# Editing a minibinder against a Lacibacter DinB family protein

The target was a DinB family protein from Lacibacter.

Target sequence: MQQLTALLDQLTAEQYQQPSAYLSGSTIGQHTRHIIELYQCLLNGYDQQSVCYDDRKRDVRIETDILLAKDFLHDISCNISKENIDLQLTGTYDQTAKEQLHIATNYYRELLYNYEHSIHHMALIRVGIKEVSTAVVADDFGIASSTIRHREQCAQ

Starting binder: GFSDEMFEELLEEHRDLYAEMRERLRAIAESLGVDVDEALNAFEKQLFALFAFYYEYGELTDESARSIIRFALDNMRDELEDKKREADSQ

Predicted structure:
């Protein structure tokens, strides 16, 4: 969250919405929106002990309003530290499935899923950022922190 | 760096997963009425970009490759839906 906010602080609204040829026309704003919406879906389902990512609310303002995006990233960061609880994950396995699947999961498992999802979006942002500006990102931007910790331990 | 030959070898190593994700993307593109070949080309470009990125940082493993392939399908679904939404609003 903080690394992405630090990147957004360096961008203009125009750069945030600029299509990237390296990203087949997608924008930093679109990747940021997808990160935020999935985390919001998890946090909104926490008290109900039920999450369905297929039903996540879409808020296209996020991909064009960089201040709103930073506000949502801040809100996520402020609310993400929660106790692990059991959750029901629902969703459709494939495009033709008539019935929703109901899978037992927990908050920490879903938080790991959201983290991995965000890391891949940040990797794509890093690939496309060279078309946009001279923005500076951390050396581990788009790289899983648990993977970095493992490499550091192995080097010792 | 990461080469076209390395990319093809990696896709062959994960061919069952790649084929499944590719067929799901074809179905999505058909259901949305978008160009299937353009969608599949964008999917492969995205995979190459992510594999090359993680290779550069020493993070491209069998596990991360599978994660990337699954992610790329989900991301392509979002991108195609976004493009259709934009087209419908014009």
């Amino acid at each position: 969250m903080q690394q992405l906010t630090a990147l957004l602080d360096q961008l203009t609204a125009e750069q945030y919405q600029q299509p990237s040829a390296y990203l087949s026309g997608s924008t930093i704003g679109q990747h940021t929106r997808h990160i935020i919406e999935l985390y919001q879906c998890l946090l909104n389902g926490y008290d109900q002990q039920s999450v369905c990512y297929d039903d996540r609310k879409r808020d296209v303002r996020i991909e064009t309003d960089i201040l709103l995006a930073k506000d949502f990233l801040h809100d996520i960061s402020c609310n993400i530290s929660k106790e692990n609880i059991d959750l029901q994950l629902t969703g459709t396995y494939d495009q033709t499935a008539k019935e929703q699947l109901h899978i037992a999961t927990n908050y920490y498992r879903e938080l790991l899923y959201n983290y991995e999802h965000s890391i891949h979006h940040m990797a794509l942002i890093r690939v496309g950022i060279k078309e946009v500006s001279t923005a500076v990102v951390a050396d581990d931007f788009g790289i899983a922190s648990s993977t970095i910790r493992h490499r550091e331990q192995c080097a010792q | 760096g990461f080469s076209d030959e390395m990319f093809e070898e990696l896709l062959e190593e994960h061919r069952d997963l790649y084929a499944e994700m590719r067929e799901r993307l074809r179905a999505i593109a058909e259901s949305l009425g978008v160009d299937v070949d353009e969608a599949l080309n964008a999917f492969e470009k995205q995979l190459f970009a992510l594999f090359a990125f993680y290779y550069e940082y020493g993070e491209l493993t069998d596990e991360s490759a599978r994660s990337i392939i699954r992610f790329a399908l989900d991301n392509m679904r979002d991108e195609l839906e976004d493009k259709k939404r934009e087209a419908d609003s014009q």

All structures and binding outcomes here are computed predictions, and none was measured experimentally.

## K45T + S67H + R77E

Binder S67, in helix 3, hydrogen-bonded to target H120, while K45 and R77 only grazed target S24 and Q95, respectively. With these edits, binding was likely to be poorer, so the starting binder remained the working design. T45 stayed peripheral and E77 gained a hydrogen bond to target Q95, but H67 lost the bond to H120. Histidine may have been too bulky there, although its effect was not isolated.

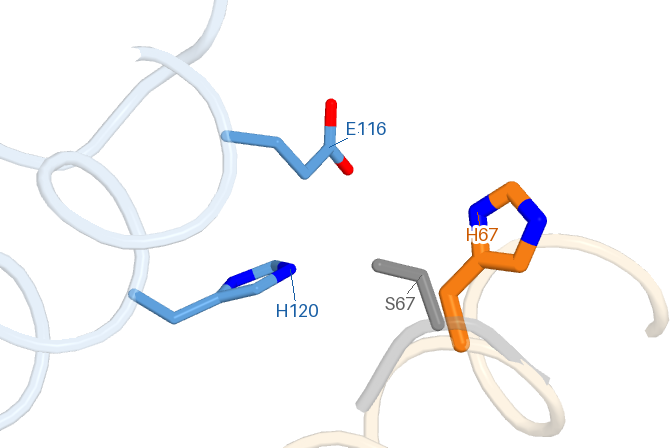
S67H beside target E116 and H120, with the old side chain gray, the new one orange and target residues blue. These views use one predicted model apiece and draw its polar contacts as dashes; the discussion ignores those that don't recur across predictions.

## L50D + Y54F

In helix 2, L50 packed against target L124, while Y54 lay against target H120 and A123 and hydrogen-bonded to H120 and the G142 backbone. The mutant was expected to bind far less avidly than the working design. It could not be placed reliably on the target. Burying a charge against leucine was a plausible cause, though the tyrosine hydroxyl was also lost.

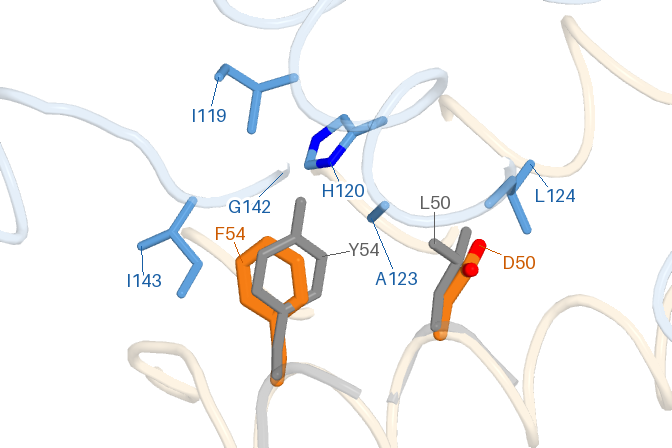
L50D + Y54F laid onto the working design's pose, with target H120, A123, L124 and G142.

## A42L + R85H

A42, in helix 2, brushed target S24. R85, late in helix 3, packed against target V60 and formed a salt bridge with E63, near the like-charged R33. The edited complex was predicted to be looser. L42 remained marginal and H85 made no stable contact, perhaps because histidine lacked arginine's reach and dependable charge.

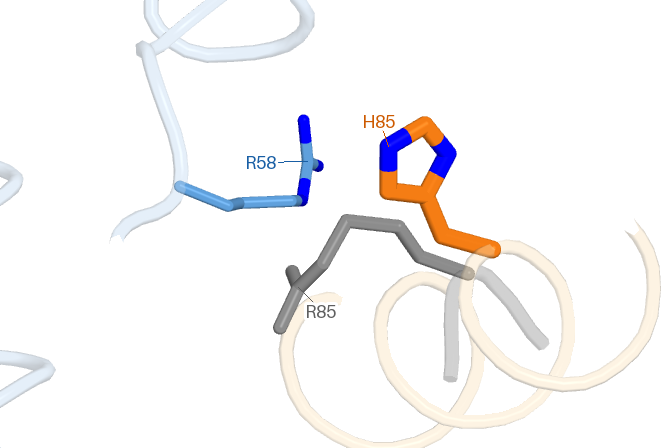
R85H near target R58, with the old binder laid onto the new pose.

## F53L + E59M

F53, in helix 2, packed against target A123, R126, V127, G142 and I143. Loop residue E59 touched target I143 and T147 and paired with R151. According to the model, the edits decreased binding. L53 retained only A123 and R126, M59 retained only I143, and binder Y54 lost contacts. Leucine probably covered this broad patch less well than an aromatic ring.

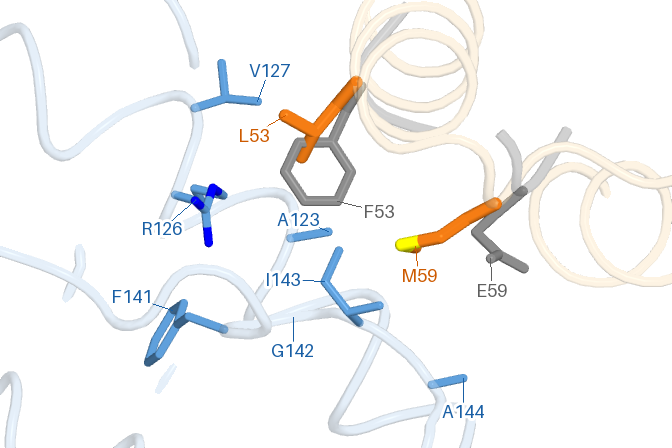
F53L + E59M with target A123, R126, V127, G142 and I143.

## Y54R + N75D

Y54 lay against target H120, A123 and G142, while N75, in helix 3, skimmed target H31, H121 and L124. With these edits, the binder's predicted hold loosened. R54 scarcely reached H120, and D75 stayed marginal. Binder D78 and D82 lost contacts with target H34, although D82 gained a salt bridge to R58. Either new charge might have shifted helix 3.

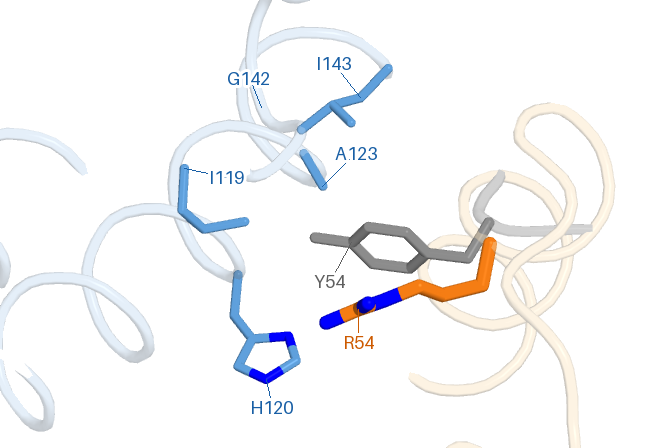
Y54R with target H120, A123, G142 and I143.

## L50F

L50 rested against target L124. Predicted binding fell sharply with L50F. The ring reached target H120 and A123 as well as L124, but binder Y54 lost its contacts with A123 and G142. The site probably lacked room for phenylalanine, so the extra contacts may have reflected crowding.

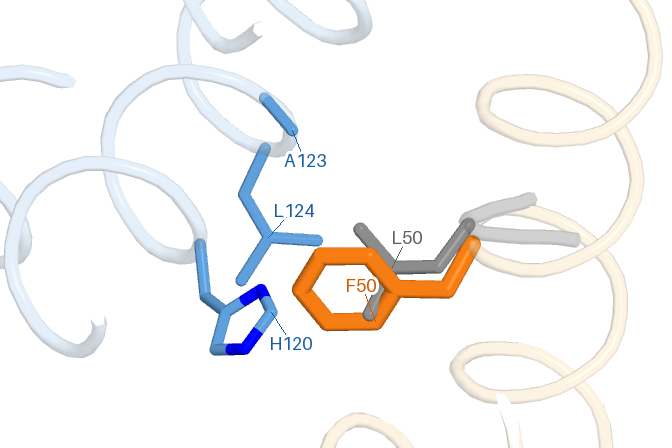
L50F with target H120, A123 and L124.

## N75S

N75 lightly touched target H31, H121 and L124. With serine there, binding was likely to be comparable, and the working design was retained. S75 only brushed H121, suggesting that the asparagine had contributed little.

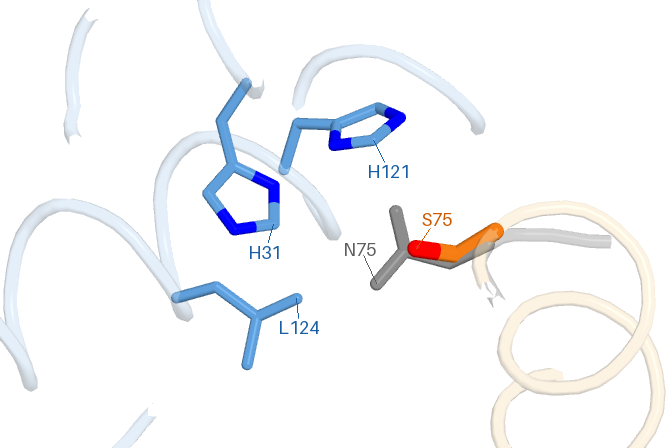
N75S with target H31, H121 and L124.

## E59K + I68E

E59 formed a salt bridge with target R151, and I68, in helix 3, grazed target H120. The mutant was expected to bind less avidly. K59 touched only target T147. E68 hydrogen-bonded to H120, while binder Y54 lost its hold on that histidine and Q46 lost target L124. Repulsion between K59 and R151, or rearrangement around H120, could have been responsible.

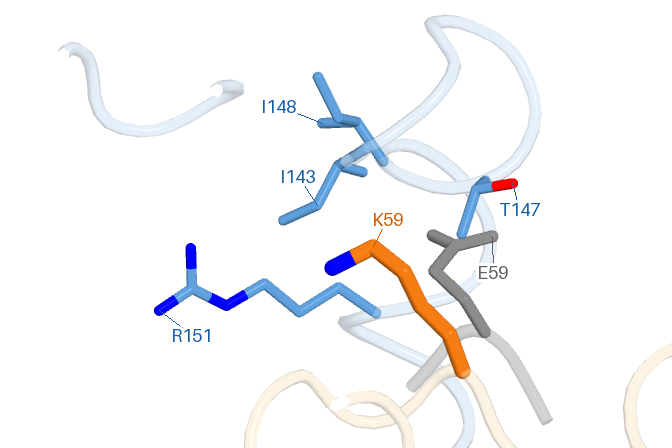
E59K with target I143, T147 and R151.

## Y54F + R77Q + E79I

Y54 hydrogen-bonded to target H120 and G142. In helix 3, R77 skimmed target Q95, and E79 skimmed target L23, S26 and H31. The resulting complex was likely looser. F54 kept only its packing against H120, Q77 made no lasting contact, and I79 remained peripheral. A large ring without its hydrogen bonds may have fitted poorly, but the three effects could not be separated.

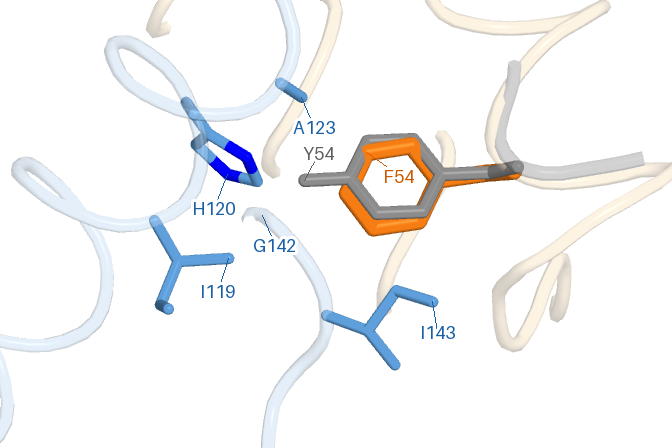
Y54F with target H120, A123, G142 and I143.

## F71Q + E86L

In helix 3, F71 packed against target H117, H120, H121 and L124, while E86 hydrogen-bonded to target Q30. The model indicated decreased binding with these edits. Q71 retained only H120, L86 lost its hydrogen bond, and binder S67 no longer bonded to H120. A flexible polar side chain was probably a poor substitute for a ring among the histidines.

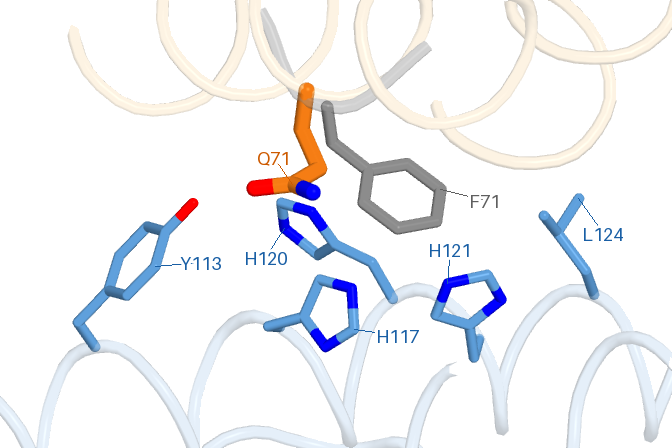
F71Q with target H117, H120, H121 and L124.

## Y54D + E59A + E79M

Y54 engaged target H120, A123 and G142, E59 paired with target R151, and E79 grazed target L23, S26 and H31. With these edits, the predicted hold tightened, and the variant became the working design. Neither D54 nor M79 made a stable contact, A59 touched only target T147, and binder Y57 gained packing against target R126. These contacts did not explain the gain, but neither the tyrosine at 54 nor the salt bridge at 59 was indispensable.

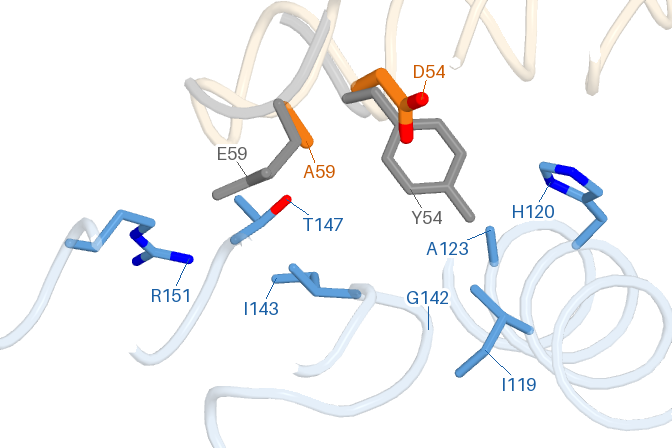
Y54D + E59A with target H120, A123, G142, T147 and R151.

## R24I + Q46M + F71T

Binder R24, in helix 1, hydrogen-bonded to the backbone of target Y93. Q46, in helix 2, packed against target L124, and F71 covered the neighbouring histidines. With these edits, binding was likely to be much poorer. No dependable pose emerged. Loss of the ring at 71 was a plausible contributor, as with F71Q, though neither variant isolated it.

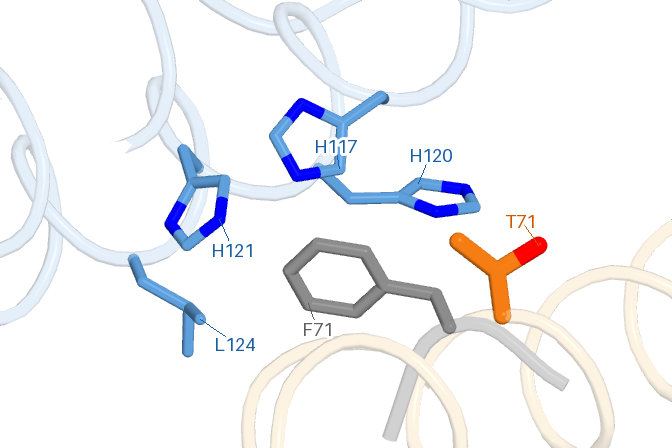
F71T with target H117, H120, H121 and L124.

## A49L

A49, in helix 2, only just reached target L124. The mutant was expected to bind more avidly, and it became the working design. L49 packed against target L124 and V127. The longer side chain probably filled open space and extended the hydrophobic contact beside binder L50 and F53.

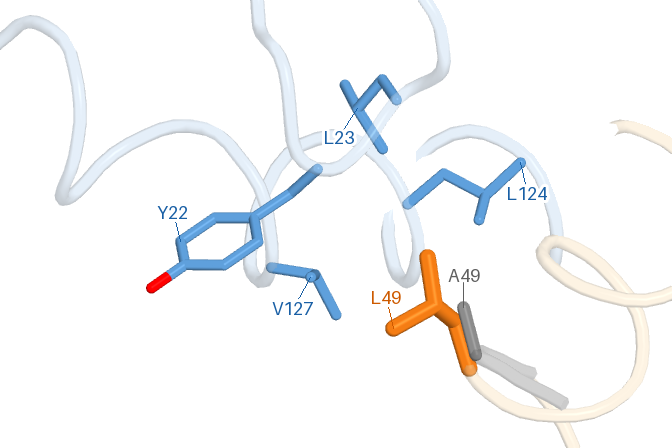
A49L with target Y22, L23, L124 and V127.

## R85P

In the working design, R85 lay near the like-charged target R33 and R58. The complex bearing R85P was predicted to be looser. P85 made no persistent contact. Removing possible repulsion brought no net benefit, perhaps because proline distorted the end of helix 3 or, like histidine, lacked arginine's reach.

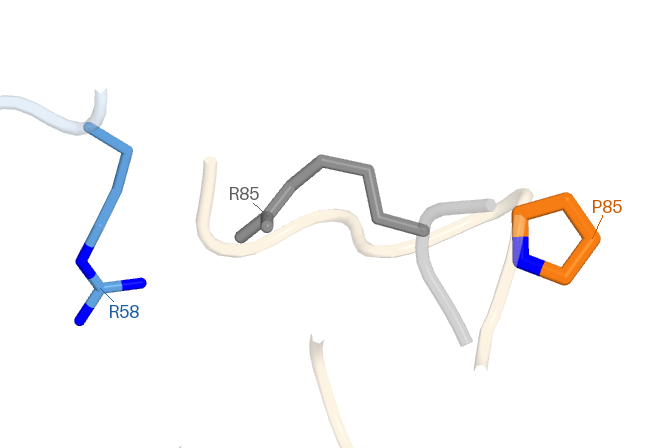
R85P near target R58.

## R24Q + S67Y + D82S

Binder R24 brushed target Y93 and Q95, and S67 hydrogen-bonded to target H120. D82, in helix 3, formed a salt bridge with target R33 and a hydrogen bond with H34. According to the model, the edits greatly decreased binding. The binder's placement became uncertain. Crowding at 67 and loss of the charge at 82 were both plausible causes.

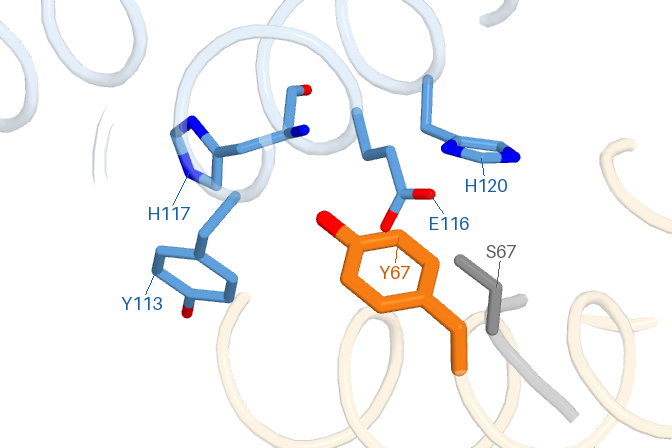
S67Y with target Y113, E116, H117 and H120.

## A42M + S64M

A42 grazed target S24, and S64, in helix 3, had no stable target contact. With both methionines, the predicted hold tightened, and the edits were kept. M42 packed against S24, while M64 lightly touched target H120 and A144. Their flexible side chains may have filled gaps at the rim, though neither could be credited alone.

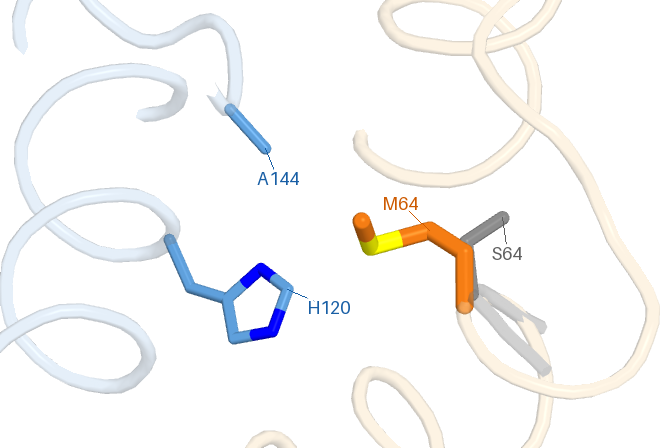
S64M with target H120 and A144.

## The final design

The best design carried A42M + A49L + Y54D + E59A + S64M + E79M. It was predicted to bind far better than the starting binder, with a confidently modelled interface.

Final binder: GFSDEMFEELLEEHRDLYAEMRERLRAIAESLGVDVDEALNMFEKQLFLLFAFDYEYGALTDEMARSIIRFALDNMRDMLEDKKREADSQ

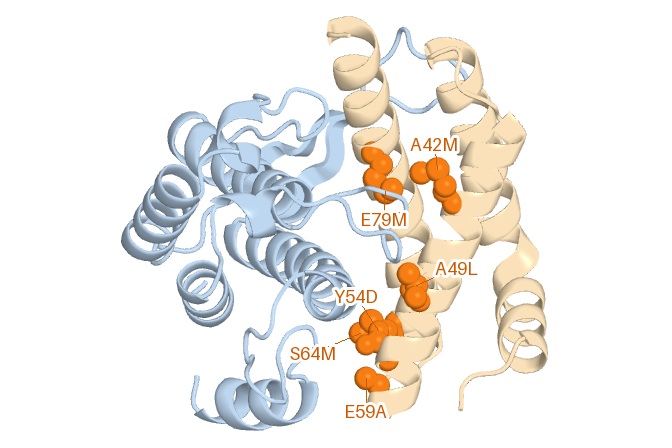
The final complex, with the target pale blue, the binder pale orange and side chains that differ from the start as orange spheres.

## What the predictions favored

The predictions favored a hydrophobic core formed by binder helices 2 and 3. It comprised leucine at 50 against target L124, an aromatic ring at 53 over target A123, R126, G142 and I143, and another at 71 against target H117, H120, H121 and L124. Leucine at 49 gave the only gain traced to a single edit, although its packing was not evident in the final model. Methionines at 42 and 64 were favored as a pair.

Polar contacts surrounded this core. Binder Y57 hydrogen-bonded to target R126, and the small S67 to target H120. Further along helix 3, acidic D78 and D82 paired with target R56 and R33, respectively, and both bonded to H34. Binder R85 reached target V60 and E63, and E86 bonded to target Q30. Of these residues, Y57 and D78 were never edited.

The clearest changes to avoid were phenylalanine at 50 and proline at 85. Evidence from combined edits also argued against a charge at 50, smaller side chains at 53 or 71, bulk at 67 and loss of the acid at 82. Position 75 tolerated serine, and 54 and 59 could give up their original polar contacts in at least one combination.